# Reading a nanobody interface, mutation by mutation

The starting design is a nanobody that the model cannot place with confidence on its target, a thioredoxin family protein from Thiotrichales.

Target sequence: MVAYENTLIVYYRRGCHLCDEVAVHLRQFQSEFNYELEWVDIDEDPELKRRYDVDVPVVKYRDEVIFYHFFDEEQLRLSFTNASS

Starting nanobody: QVQLQESGGGLVQAGGSLRLSCTYSGQTSSIIDLGWFRQAPGKERETVATIRAKNDKTQYADAVKGRFTISRDNAKDTVYLEMNSLKPEDTAVYYCASAGDLSGERLFDNWGQGTQVTVSS

Folding the sequences together gives this model.
């Protein structure tokens, strides 16, 4: 599987209020950082469900978790500041 | 490595209250989040409440919102779950867990042994 250079992968569950809150913030910052969003419903894949069932939402950039549960503006900014400029 | 130990579980009548405690020790400076989780017989483990270590921001499952409160005492390295207006459906083993390894396969990777809460009608 090939990760896109400027894509955030968001692992989530339907009916997850933490996931909904993070989604709102990620869409708000999208124009500032110019990233794409890929949404992955963990309940549609038994392995993802086992891995992330209590961790969602999990936000990954370039195959690394940058934050989870709560939106973290500081970590988002660090990820795009420390990316290969 | 973080060690977690829950206490305070027990039998309580519906409408009653309990306070769970979880002491954490070890490499506690690496903790990003602490949380309470529960598992009833025959059900999947579910999130009850979490708290962010750096700013004490809290989140709750819909089923417990307004009835349960997660809090932390930094001086005692303890996280609490105050449970009010308890219902029979709150019956479960309650687990304390911490998250601190963002590179691991699971993010909540340190777990206590659990404490039983039984709510009788």

All structures and outcomes here are computed, with each mutation's effect inferred from a predicted interface rather than measured. Residues are numbered sequentially along each chain, not by an antibody scheme. Each round mutates the running best, and only improvements are carried forward.

## Round 1: R52Y

Is R52Y, in CDR2, predicted to be beneficial, detrimental or neutral?

Result: Detrimental. A neutral aromatic ring replaces a flexible, positive side chain. Neither version has a reliable pose, so contacts cannot explain the loss.

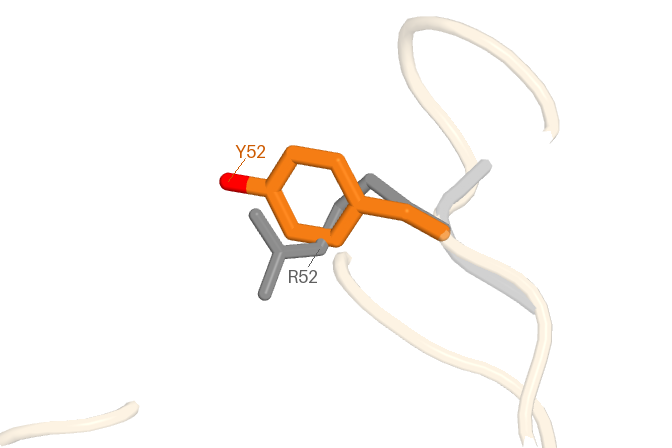
R52Y, with the old binder laid onto the new pose and no target residue close enough to draw; close-ups show old side chains gray, new ones orange and target residues blue. Dashes in these pictures mark polar contacts in a single prediction; the discussion ignores those that don't recur across predictions.

## Round 2: L102F

Is the target expected to be bound less tightly after L102F, in CDR3?

Result: No, about equally tightly. The new phenylalanine rests against the target's Tyr68, but this contact brings no clear gain, and the binder keeps Leu102.

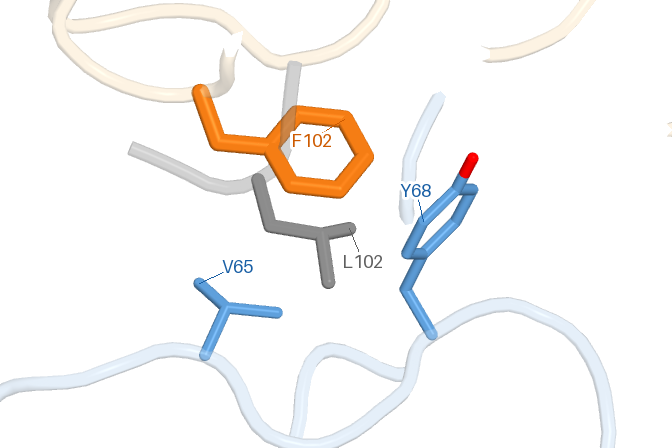
L102F with the target's Val65 and Tyr68.

## Round 3: F108I

Is F108I, in CDR3, likely to harm predicted binding?

Result: No, likely neutral. One hydrophobic side chain replaces another, and placement stays uncertain, so little is learned about this position. The binder keeps Phe108.

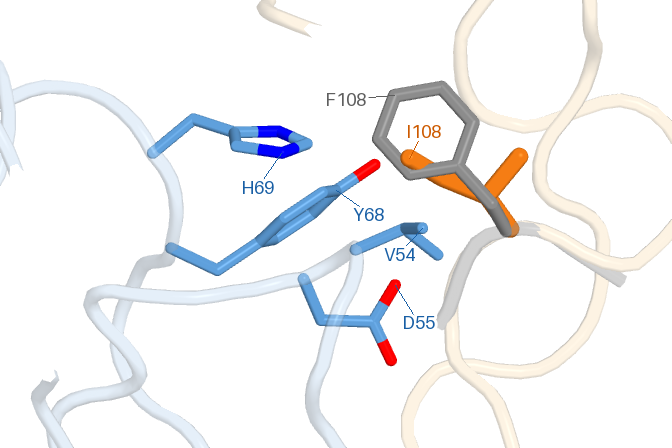
F108I with the target's Val54, Asp55, Tyr68 and His69.

## Round 4: I32V/R52P

Is the I32V/R52P variant predicted to be affinity-enhancing, affinity-reducing or neutral?

Result: Affinity-reducing. Valine shortens a CDR1 side chain, while proline removes a charge and constrains the CDR2 backbone. There are no dependable contacts to interpret, and either mutation could be responsible.

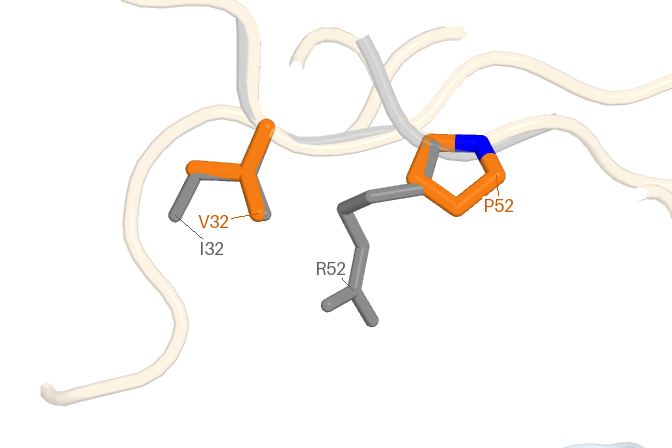
I32V/R52P, with the old binder laid onto the new pose and no target residue near enough to draw.

## Round 5: T50S

Does predicted binding survive T50S, in CDR2, intact?

Result: Yes, and it improves. The nanobody now has a credible pose, with its Ser50 hydrogen-bonding to the target's His69. Serine keeps threonine's hydroxyl but lacks its methyl group, which may let the hydroxyl approach this target loop more easily. This becomes the running best.

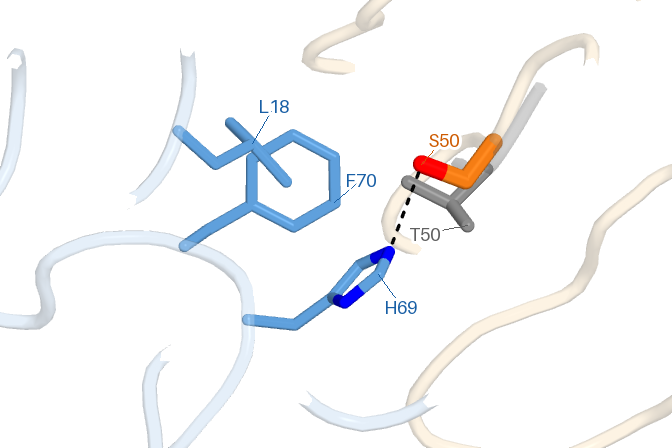
T50S with the target's Leu18, His69 and Phe70.

## Round 6: G100L/R106L

Which label fits the prediction for G100L/R106L, both in CDR3: beneficial, detrimental or neutral?

Result: Strongly detrimental. The binder's Gly100 only grazed the target's Tyr68, but Arg106 formed a salt bridge with the target's Asp53 and hydrogen bonds to the backbone of its Arg50 and Arg51. Leucine's side chain can do neither, and the pose becomes uncertain. Added bulk at position 100 may also contribute.

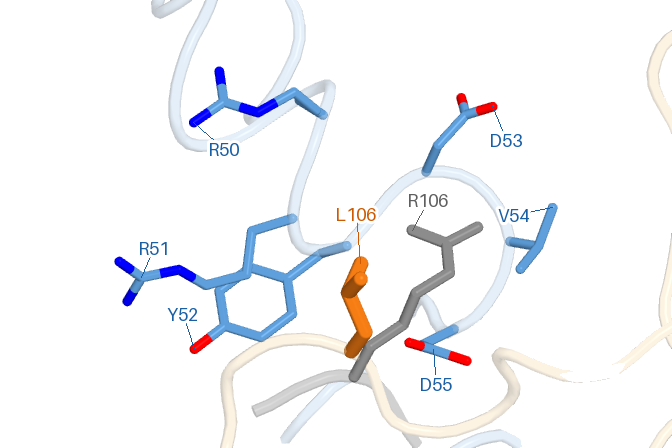
R106L with target residues Arg50 through Asp55.

## Round 7: I32F/R106W

Will the modelled hold on the target be looser after I32F/R106W?

Result: Yes, looser. The binder's Ile32 had only brushed the target's Tyr68. Tryptophan at 106 has one hydrogen-bond donor and no charge, probably a poor substitute for arginine beside the target's Asp53. The pose is no longer reliable, though the two mutations cannot be judged separately.

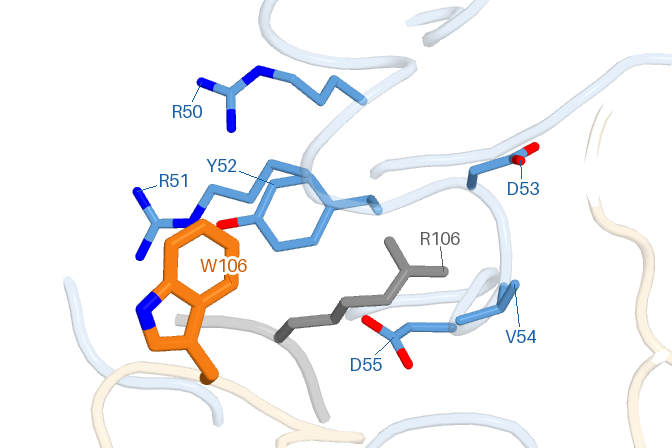
R106W with target residues Arg50 through Asp55.

## Round 8: R106Q

Is R106Q likely to be harmful to predicted binding?

Result: Yes, likely harmful. Here the binder's position 106 changes alone. Glutamine can donate hydrogen bonds, yet placement again becomes uncertain. The target's Asp53 and nearby backbone apparently call for arginine's reach and positive charge.

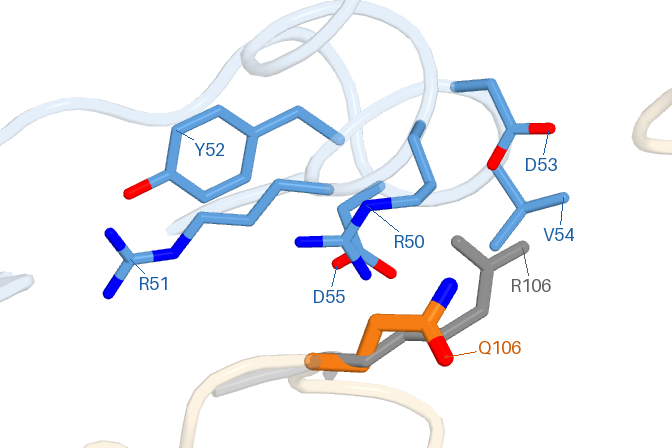
R106Q with target residues Arg50 through Asp55.

## Round 9: L107Y

How does the model class L107Y, in CDR3: affinity-enhancing, affinity-reducing or neutral?

Result: Affinity-enhancing. The binder's Leu107 lay against the target's Asp55, Val58 and Tyr68, with a backbone hydrogen bond to Asp55. Tyrosine keeps that bond and trades Val58 for His69, so its ring may suit the neighbouring Tyr68 and His69 rings better.

Elsewhere, the binder's Glu44 gains contact with the target's Lys49, while the binder's Asp33 loses its hydrogen bond and packing with Tyr68. The running best is now T50S/L107Y.

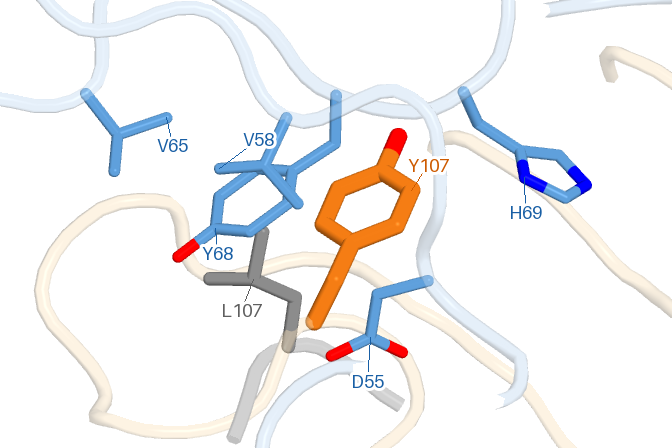
L107Y with the target's Asp55, Val58, Val65, Tyr68 and His69.

## Round 10: Y107I

Does modelled binding come through Y107I intact?

Result: No, it weakens sharply. The ring that met the target's Asp55, Tyr68 and His69 is gone, along with any dependable pose. Since leucine supported a pose here, losing aromaticity is unlikely to be the whole reason. Isoleucine branches next to the backbone, which may disturb the hydrogen bond to Asp55.

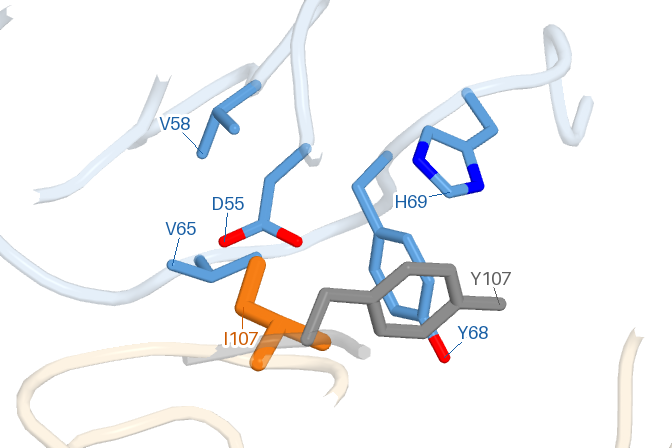
Y107I with the target's Asp55, Val58, Val65, Tyr68 and His69.

## Round 11: L102R/E105Y

Is L102R/E105Y, both in CDR3, computed to be beneficial, detrimental or neutral?

Result: Beneficial. The binder's Leu102 scarcely reached the target's Tyr68, and Arg102 finds no consistent partner. The binder's Glu105 lay against the target's Arg51 and formed a salt bridge with it. Tyr105 gives up that bridge but keeps the packing, adding a backbone hydrogen bond to Arg51 and a hydrogen bond to the target's Glu47.

The contacts point toward Tyr105, but neither mutation is tested alone. Both join the running best.

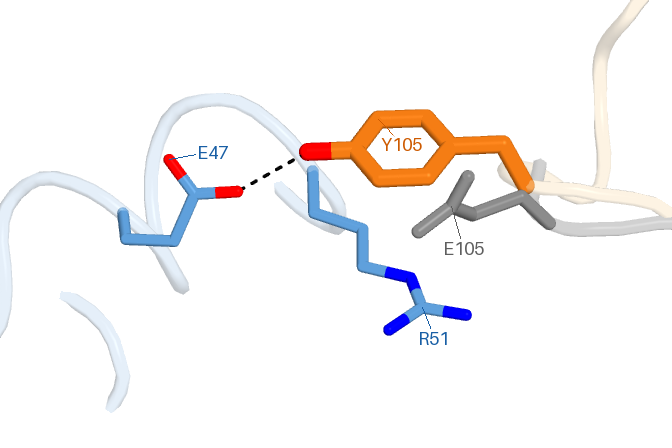
E105Y with the target's Glu47 and Arg51.

## Round 12: D33P/S103L

Is the target predicted to be held less tightly after D33P/S103L?

Result: Yes, much less tightly. The binder's Asp33, in CDR1, sat against the target's Phe70, while Ser103, in CDR3, had no lasting contact. The variant cannot be placed reliably. Proline may distort the backbone, but leucine could share the blame.

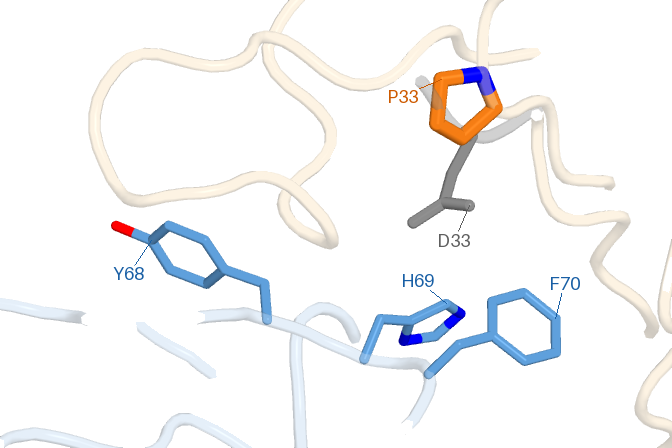
D33P, with the variant laid onto the earlier design's pose beside the target's Tyr68, His69 and Phe70.

## Round 13: F108K

Is F108K likely to hurt binding in the model?

Result: Yes, likely very harmful. The binder's Phe108 nestled against the target's Val54 and His69 and made a backbone hydrogen bond to Asp55. With lysine the pose becomes uncertain, probably because a charge fits poorly in this hydrophobic contact. Isoleucine's earlier neutrality is consistent with that, although it came before there was a pose to lose.

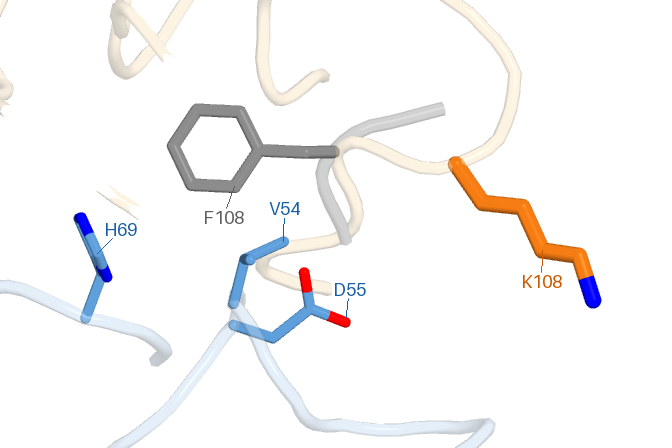
F108K, with the variant laid onto the earlier design's pose beside the target's Val54, Asp55 and His69.

## Round 14: D33Y

Is the D33Y variant expected to be affinity-enhancing, affinity-reducing or neutral?

Result: Strongly affinity-reducing. The binder's residue 33 moves from the target's Phe70 to Tyr68, and the pose shifts. The binder's Phe37 swaps the target's Val54 for His69, and its Thr47 gains contact with Leu18 and His69.

Meanwhile, the binder's Arg45 loses its salt bridge to the target's Asp53, and its Arg52 loses a hydrogen bond to the Tyr68 backbone. The ring may be too bulky for the earlier arrangement, and the new packing evidently does not compensate.

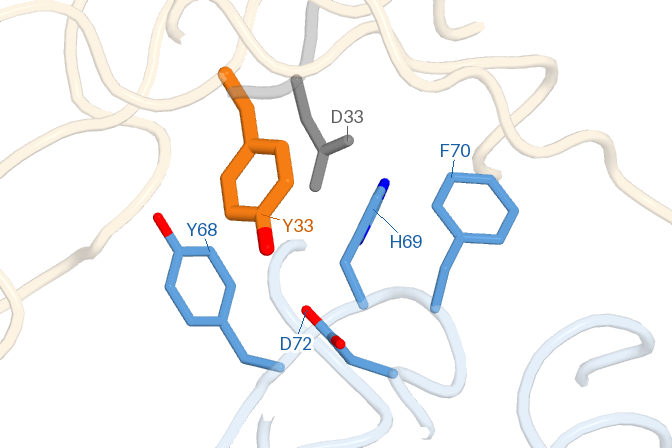
D33Y with the target's Tyr68, His69, Phe70 and Asp72.

## Round 15: Y105R

Is predicted binding still intact after Y105R?

Result: No, it weakens. The binder's Tyr105 hydrogen-bonded to the target's Glu47 and Arg51, whereas arginine makes only glancing contact with Arg51. Repulsion between like charges is plausible, given that both glutamate and tyrosine could rest against that residue.

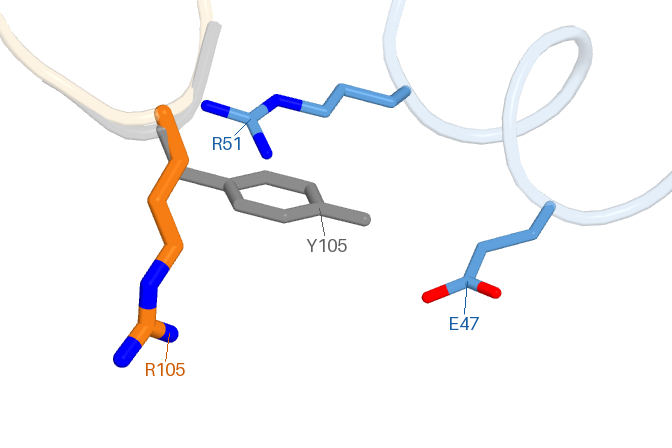
Y105R with the target's Glu47 and Arg51.

## Round 16: R52S

Which predicted label suits R52S: beneficial, detrimental or neutral?

Result: Strongly detrimental. The binder's Arg52 formed a salt bridge with the target's Asp72, hydrogen-bonded to the Tyr68 backbone and leaned on Phe70. Serine keeps only the Phe70 contact. A long, positive side chain seems necessary, which could also explain the earlier losses with tyrosine and proline.

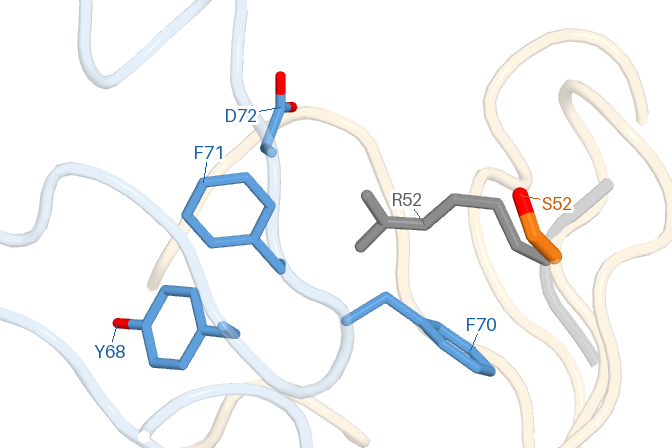
R52S with the target's Tyr68, Phe70, Phe71 and Asp72.

## The overall best design

The best design carries T50S/L102R/E105Y/L107Y. It has a confidently modelled interface and is predicted to bind far better than the start.

Final nanobody: QVQLQESGGGLVQAGGSLRLSCTYSGQTSSIIDLGWFRQAPGKERETVASIRAKNDKTQYADAVKGRFTISRDNAKDTVYLEMNSLKPEDTAVYYCASAGDRSGYRYFDNWGQGTQVTVSS

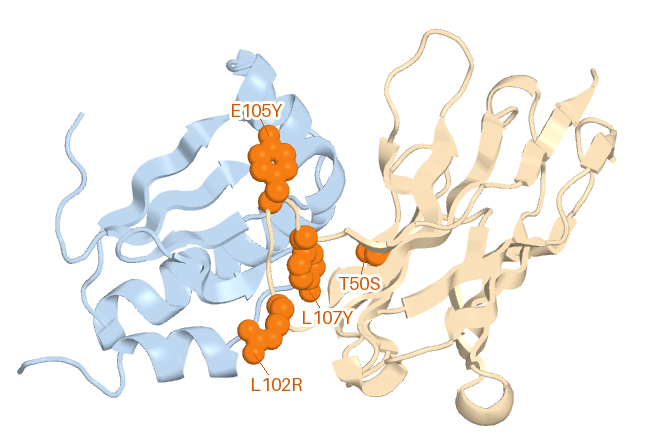
The whole final complex, with the target pale blue, the binder pale orange and side chains that differ from the start as orange spheres.

## What this target wants from a binder

The predictions favor arginines at binder positions 52 and 106, each pairing with a target aspartate (Asp72 and Asp53, respectively) while hydrogen-bonding to nearby backbone. They also favor a small hydroxyl side chain at 50 for the target's His69. In CDR3, they favor tyrosine at 105 against the target's Glu47 and Arg51, tyrosine at 107 against Tyr68 and His69, and a hydrophobic residue at 108 against Val54. The backbone at 107 and 108 holds the target's Asp55.

Other modelled contacts go untested by mutation. The binder's Glu44, Arg45, Lys54 and Lys57 form salt bridges, its Phe37 and Trp111 cover the target's Val54, its Gln59 meets Leu18 and Phe70, and its Asp62 bonds to His17.

The predictions argue against replacing the arginines at 52 and 106, and against arginine at 105, isoleucine at 107, lysine at 108 or a bulky ring in place of the binder's Asp33.